Mutations in a nanobody directed at a cytochrome oxidase subunit II copper A binding domain

The binder covers a surface of strands and adjoining loops, where acidic side chains lie next to a hydrophobic patch. This surface belongs to a cytochrome oxidase subunit II copper A binding domain-containing protein from unclassified Planctomycetaceae, and the sequence used may be one domain of it. Every structure and binding outcome here comes from computation rather than experiment.

Target sequence: MKTRKQYFSFNCRLTIVAVFLFVGCTSEPVAPIHQVKIEMIGNDFKWNSRYAGRDGEFNTEDDRLAKQVLHVPLEADIEIVLKSRDYLYTLELPFADKEEIAVPDLAFSLQFKADRLGSFKMPGSQMCGYTHPDLIGTLIIESQEEFSRWLDRNRNGDVAD

Starting nanobody (VHH, 122 residues): EVQLQASGGGLVQAGGSLRLSCAASGSIRNIFVSAWYRQSPGKERELVAKSRRGRLTYADSVKGRFTISNDAAKNTVDLQMNSLKPEDTAVYYCNAIILLGGSSDGPYKIVWGQGTQVTVSS

Computed backbone of the complex, before any changes:
Amino acid sequence: MKTRKQYFSFNCRLTIVAVFLFVGCTSEPVAPIHQVKIEMIGNDFKWNSRYAGRDGEFNTEDDRLAKQVLHVPLEADIEIVLKSRDYLYTLELPFADKEEIAVPDLAFSLQFKADRLGSFKMPGSQMCGYTHPDLIGTLIIESQEEFSRWLDRNRNGDVAD
Amino acid sequence: EVQLQASGGGLVQAGGSLRLSCAASGSIRNIFVSAWYRQSPGKERELVAKSRRGRLTYADSVKGRFTISNDAAKNTVDLQMNSLKPEDTAVYYCNAIILLGGSSDGPYKIVWGQGTQVTVSS
């Protein structure tokens, strides 16, 4: 195991050569993801989220869906764009000592560095602090490898929990 | 009915300063969020500065050069722009979220002001 610059996605191929059976595992460096942009939309006392594709745009085939649980890789710069379809919502991020609002027809952002591993609460509320279980989010900061695996599990628009 | 009127734009040389003002027709104490946006030709409107209950946010391109503030005596939301650069050339818009009942759990309104042109010559 090397430094953080050596993130790997393991690809194992069965190769049969001559008399011996070889299981060839190659360790390919996965390009680290240093920027993550997430759109988080409040509606009916719930968060629905999606990740921007590699071009920073939503509405690509690479968009990943989530609800209130967000996965991000260590050492990335994170932007959460907050929107709403109905009410005013708040999202707190005590991890970065930040908070922001989701407002219909406007978009405000939380920006922070994912500078340590862990699972962190993102308390959400509607109106003057009225809470609902589906507004209480979680930020999971994980290794580049774990994040890459999470992205692979959630291809084709499947919702991650 | 609350209205916003932006003023203070103009032509200035690079390195210069301007102060934009956004006058409100009602008390600014009812403003929950005040913001300045800008739009250059061919680009999307971008947030420049925002104030929410004293919490200030700035675009990275203006941090350290621009300051958003309230002036209760003039009933305005101001944007002080220092060390101006040609890339700051844009139409500037003020925006507010106004609480109609004086409480964040009550009715609110989003209001936009007219644009004011800022041109920074090299």

Numbering runs sequentially along each chain and follows no antibody scheme. In the starting model, the binder's CDR2 faces the acidic strand, where K50 forms a salt bridge with target E100, and R52 and R55 both pair with target E99. In CDR3, I97, Y108 and I110 share a hydrophobic patch made of target L88, V103, P104 and L106. Mutations always refer to the binder. Each candidate is built on and compared with the baseline, the best design up to that point.

Candidate 1. Predicted affinity after I97P stands far below that of the baseline. In the baseline, this CDR3 isoleucine lies against target V103 and L106, whereas the mutant cannot be placed on the target with confidence. Proline offers less hydrophobic reach, lacks a backbone NH and restricts the chain, so it may disturb both the contact and the base of the loop.

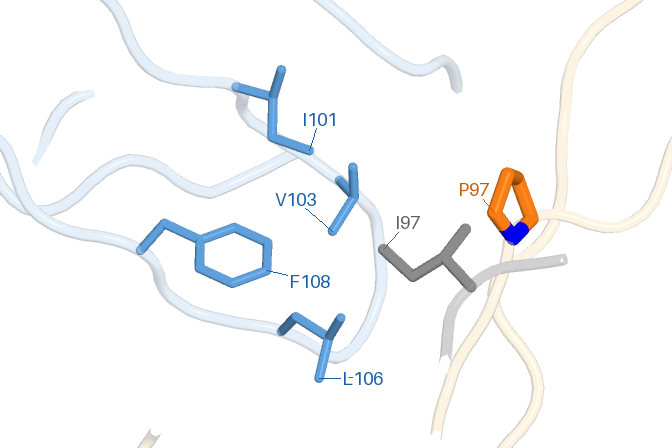
I97P near target I101, V103, L106 and F108, with the old side chain in gray, the new one in orange and target residues in blue. The close-ups each come from a single predicted structure, whose polar contacts are dashed; the text goes by what most predictions agree on, which may be fewer bonds.

Candidate 2. K50H is predicted to leave the binder holding the target less tightly. The CDR2 lysine pairs with target E100 and rests against target F108, and no reliable complex emerges with histidine in its place. Histidine is shorter and mostly uncharged at neutral pH, so the likely cost is a salt bridge that this particular baseline depends on.

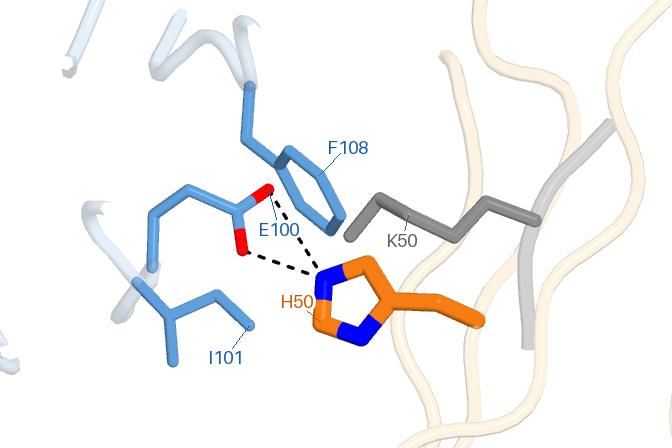
K50H with target E100, I101 and F108.

Candidate 3. Computed for K50V with S104M: much weaker binding to the target. Valine can offer target E100 neither a charge nor a hydrogen bond, while methionine adds bulk to a CDR3 site where serine only grazes target L88 and C128. The binding geometry becomes uncertain. Loss of the polar partner for E100 is a plausible cause, although the two effects cannot be separated.

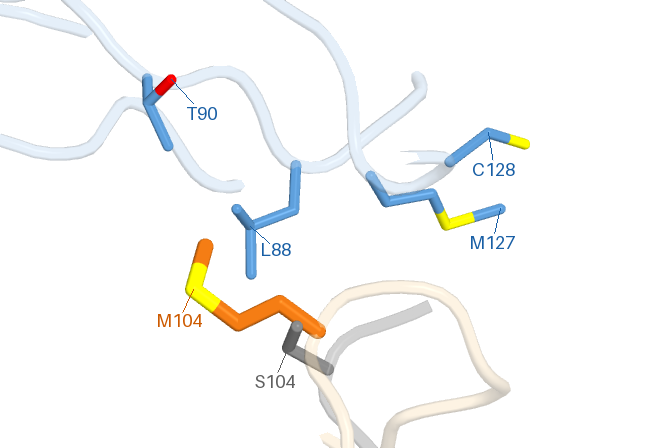
S104M with target L88, T90, M127 and C128.

Candidate 4. Binding to the target under I110M is predicted to be severely impaired. I110, in CDR3, contacts target L106, and the methionine variant finds no well-defined position on the target. Both side chains are hydrophobic, which suggests that shape matters here. A compact, β-branched isoleucine may support the contact or the loop better than a flexible, unbranched chain. The baseline remains the starting design.

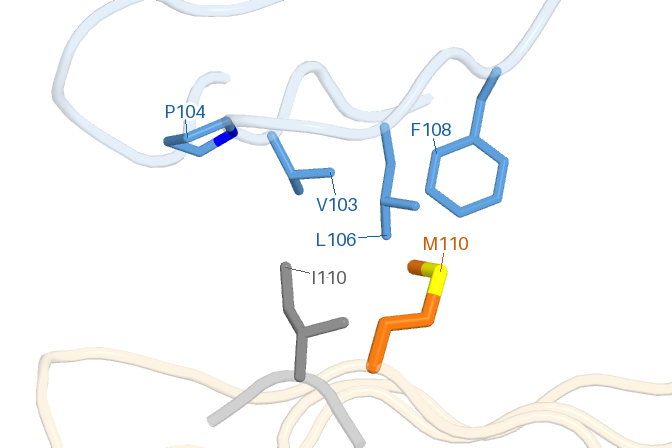
I110M with target V103, P104, L106 and F108.

Candidate 5. Expected effect on affinity, K50Y with R55N: strongly detrimental. The pair removes two positive charges from CDR2, one matched to target E100 and the other to target E99, and the resulting model is too uncertain to assign new contacts. Tyrosine and asparagine can donate hydrogen bonds, but neither offsets a carboxylate's charge. Losing both salt bridges at once probably weakens the hold on the acidic strand.

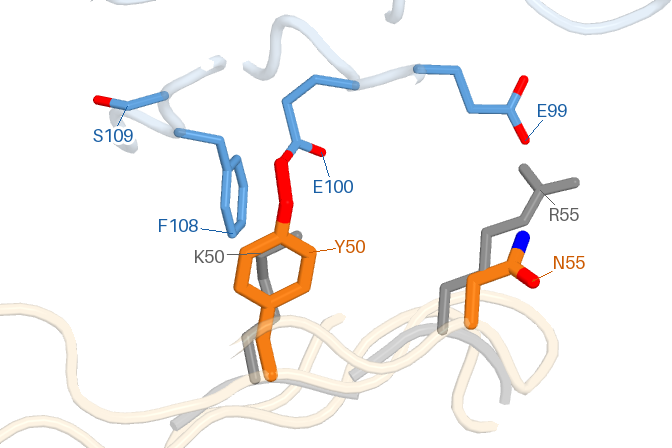
K50Y and R55N with target E99, E100, F108 and S109.

Candidate 6. When S104W and Y108E are introduced into the baseline, predicted binding declines sharply. Binder Y108 lays its ring against target L88 and P104, while S104 sits at the margin of the interface. No dependable arrangement is found for the mutant. Glutamate would put a negative charge on nonpolar surface near an already acidic region, and tryptophan may crowd the margin, so either could be responsible.

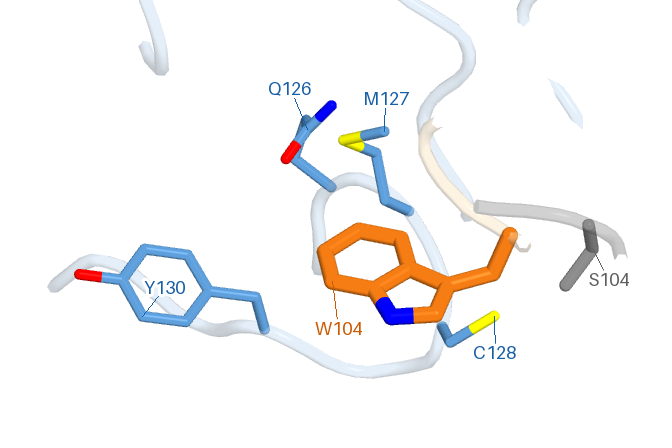
S104W, with the variant laid onto the earlier design's pose, beside target Q126, M127, C128 and Y130.

Candidate 7. Modelled affinity after R52F stands far above that of the baseline. The CDR2 arginine forms a salt bridge with target E99 and touches target I101. Phenylalanine gives up that bridge and instead lies across E99, E100 and I101. Elsewhere in the binder, R53 now pairs with E99, and F32 and V33 of CDR1 come into contact with I101. The ring appears to suit the nonpolar surface formed by the isoleucine and the glutamates' methylene groups, while a neighboring arginine takes over the charge pairing. R52F is carried forward.

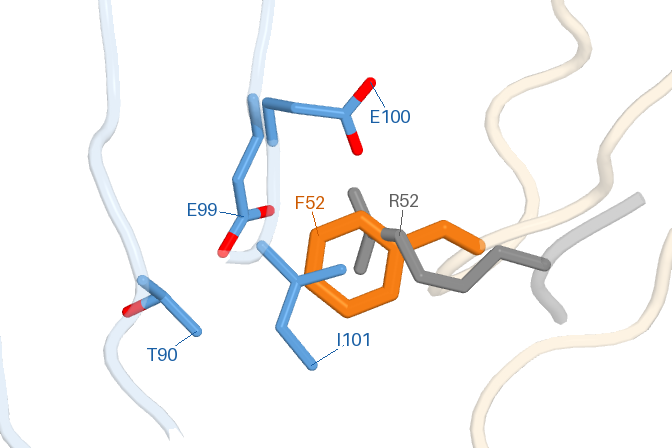
R52F with target T90, E99, E100 and I101.

Candidate 8. F52P with L99Y is expected to leave the binder attached far less tightly. Proline removes the aromatic ring that spans target E99, E100 and I101, and it may also bend CDR2. Binder L99, in CDR3, has no consistent target contact in this baseline, and the mutant's placement is too doubtful to show what tyrosine does there. Loss of the ring is the more obvious explanation, though it is not isolated.

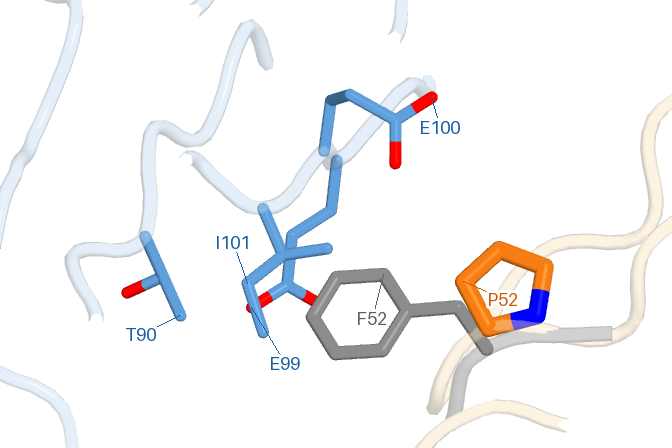
F52P, with the variant laid onto the earlier design's pose, beside target T90, E99, E100 and I101.

Candidate 9. Computed for V33F with Y108F: weaker binding to the target. In CDR1, the larger residue 33 keeps its contact with target I101 and also reaches target F108. The binder's new phenylalanine at 108 meets target L88 and P104 just as tyrosine does. These contacts do not explain the decline. Crowding at 33 and loss of the hydroxyl at 108 are both possible causes.

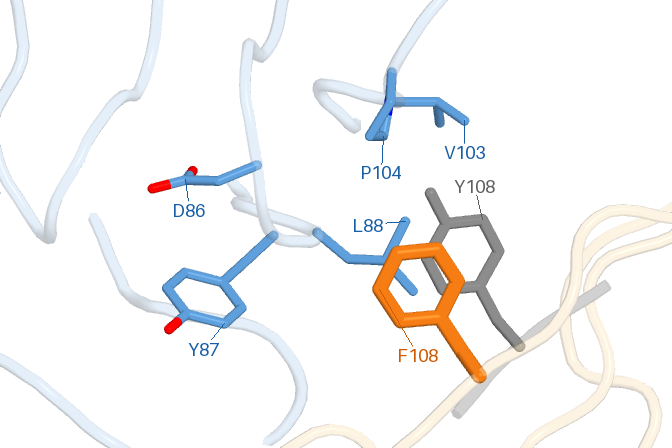
Y108F with target D86, Y87, L88, V103 and P104.

Candidate 10. Predicted binding under K50N is greatly impaired. The lysine still bridges to target E100 and leans on target F108 in this baseline, and its replacement leaves the complex poorly defined. Asparagine is polar but short and neutral, so it may serve neither the carboxylate nor the aromatic ring. Even with F52 in place, position 50 remains sensitive.

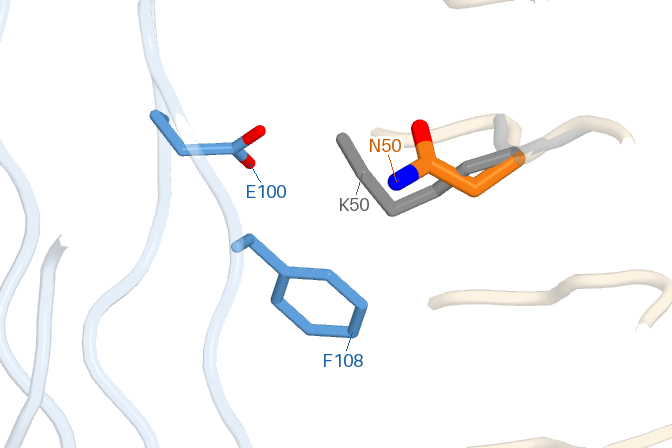
K50N, with the variant laid onto the earlier design's pose, beside target E100 and F108.

Candidate 11. Modelled effect on affinity, R53Y with Y108F: detrimental. R53 in CDR2 supplies a salt bridge to target E99, whereas tyrosine only brushes E99 and target M127. Phenylalanine at binder position 108 again preserves the contacts with target L88 and P104. The lost bridge is the visible change and a reasonable explanation. However, Y108F also appears in candidate 9 and may contribute to both declines.

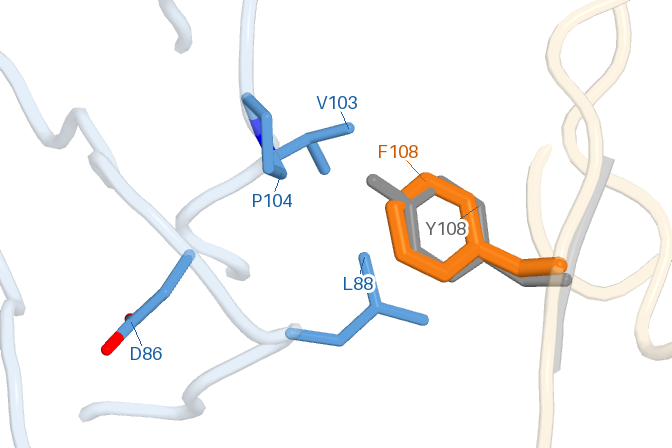
Y108F with target D86, L88, V103 and P104.

Candidate 12. When K50H and Y108H are introduced into the baseline, predicted binding improves. H50 replaces the salt bridge to target E100 with a hydrogen bond and rests against both E100 and target F108. H108 keeps a ring on target L88 and P104, and binder S104 gains contact with target M127. Histidine seems to fit at 50 because it combines a hydrogen-bonding group with a flat, compact ring. Yet K50H alone is unfavorable in candidate 2, so its value may depend on F52 or H108, or the gain may come from H108 itself. Both mutations join the baseline.

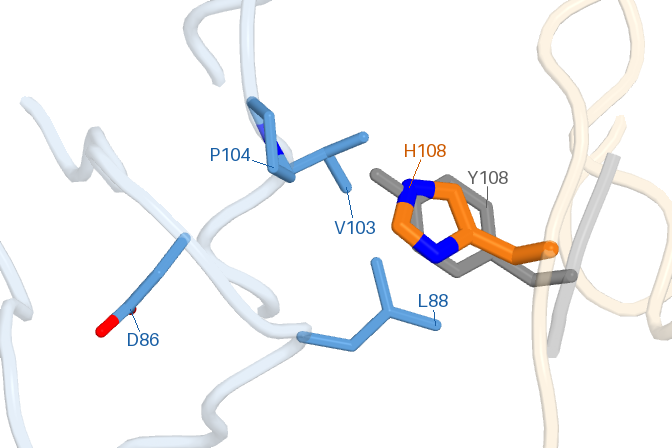
Y108H with target D86, L88, V103 and P104.

Candidate 13. Computed affinity after F32V with I97V stands above that of the baseline. In CDR1, F32 touches target I101 and M127, and valine retains only M127. In CDR3, V97 keeps target V103 but exchanges L106 for L88. Binder L99 now meets target C128, while S104 loses its contact with M127. The smaller side chains may let the loops settle more comfortably, and valine, unlike proline, preserves β-branching and a normal backbone at 97. Neither mutation can be credited alone, and both are carried forward.

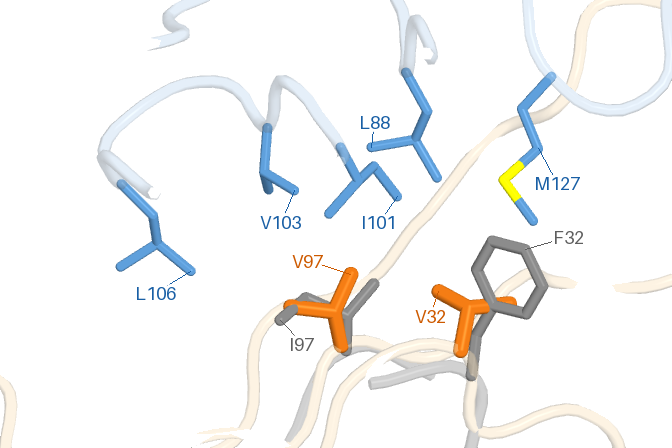
I97V and F32V with target L88, I101, V103, L106 and M127.

Candidate 14. L99I with S104A is predicted to leave the binder holding the target about as tightly. Binder residue 99 moves its contact from target C128 to L88 and M127. Residue 104, which as serine only skims target Q126 and C128, forms a backbone hydrogen bond with Q126. This part of CDR3 seems able to trade contacts without net benefit, and the baseline is unchanged.

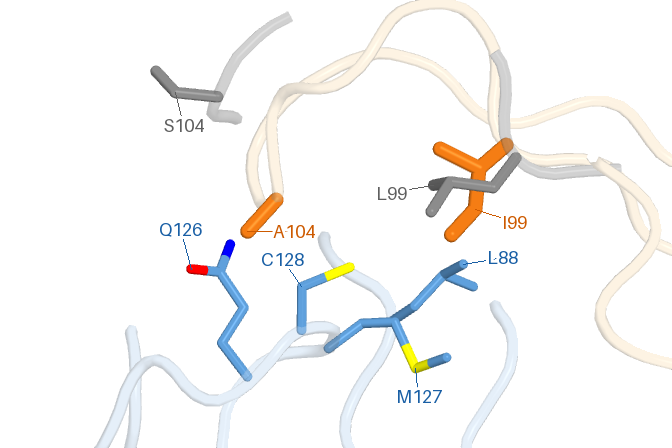
S104A and L99I, with the old binder laid onto the new pose, beside target L88, Q126, M127 and C128.

Candidate 15. Computed for D105H: essentially unaltered binding to the target. This CDR3 aspartate has only glancing contact with target Y87 and Q126, and histidine adds an equally faint approach to C128. The position is probably too peripheral for the change in charge and shape to matter. The mutation is not kept.

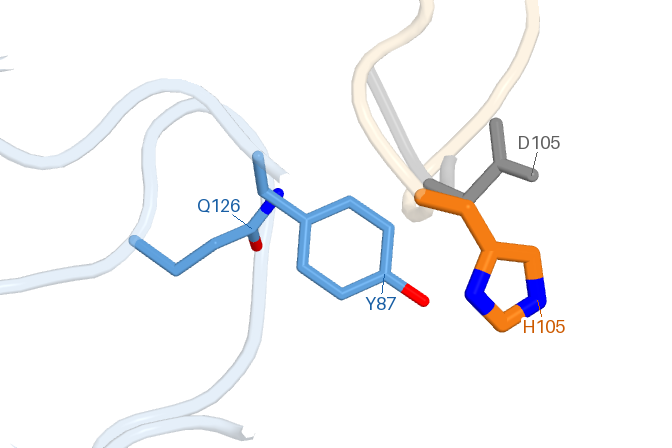
D105H with target Y87 and Q126.

Candidate 16. Binding under F52R with R53T is expected to be heavily impaired. The pair removes both the ring lying over target E99, E100 and I101 and the adjacent salt bridge to E99, and no trustworthy complex results. Restoring the original arginine at 52 apparently cannot compensate. This agrees with candidates 7 and 11, although the share of each mutation is unknown.

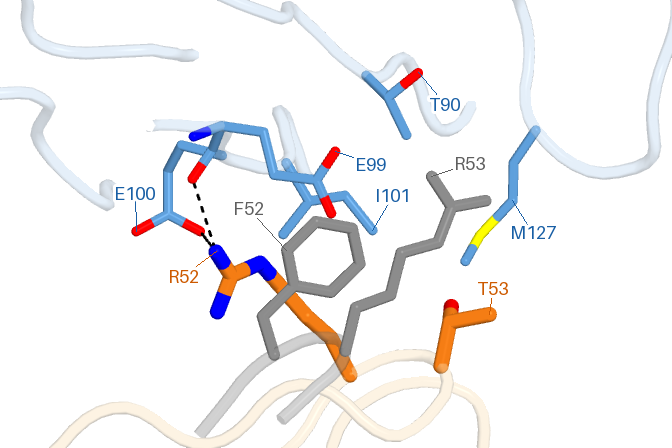
F52R and R53T with target T90, E99, E100, I101 and M127.

The best design overall is candidate 13, which carries F32V, K50H, R52F, I97V and Y108H. Its interface is modelled with confidence, and its predicted binding is far stronger than that of the starting nanobody.

Final sequence: EVQLQASGGGLVQAGGSLRLSCAASGSIRNIVVSAWYRQSPGKERELVAHSFRGRLTYADSVKGRFTISNDAAKNTVDLQMNSLKPEDTAVYYCNAVILLGGSSDGPHKIVWGQGTQVTVSS

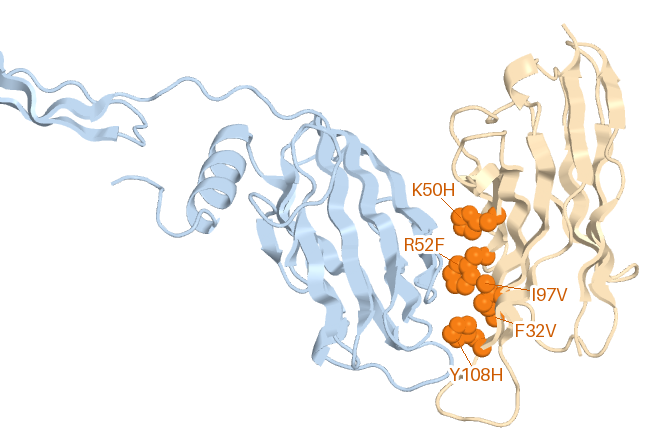
The whole final complex, with the target in pale blue, the binder in pale orange and side chains that differ from the start as orange spheres.

On the target's acidic strand, the predictions favor a mixture of rings and charges. The clearest preference is for phenylalanine at binder position 52, covering target E99, E100 and I101. Beside it, R53 pairs with target E99, and R55 holds target D97 through a salt bridge and a backbone hydrogen bond. Position 50 appears to need a polar partner for target E100 that also rests on target F108. Lysine does this, as does histidine when accompanied by F52 and H108.

On the hydrophobic surface, the predictions favor modest aliphatic side chains. Binder V97 and I110 cover target L88, V103 and L106, while V32 and L99 meet target M127 and C128. Binder V33 touches target I101 and, together with framework L47, target F108. At binder position 108, a ring with a polar group, tyrosine or histidine, suits target L88 and P104. There is some latitude at 99, 104 and 105.

The predictions argue against proline at 97, methionine at 110 and asparagine at 50. With less certainty, because the mutations come in pairs, they also disfavor valine or tyrosine at 50, proline at 52, loss of the arginine at 53 or 55, bulky residues at 33 or 104, and glutamate or phenylalanine at 108.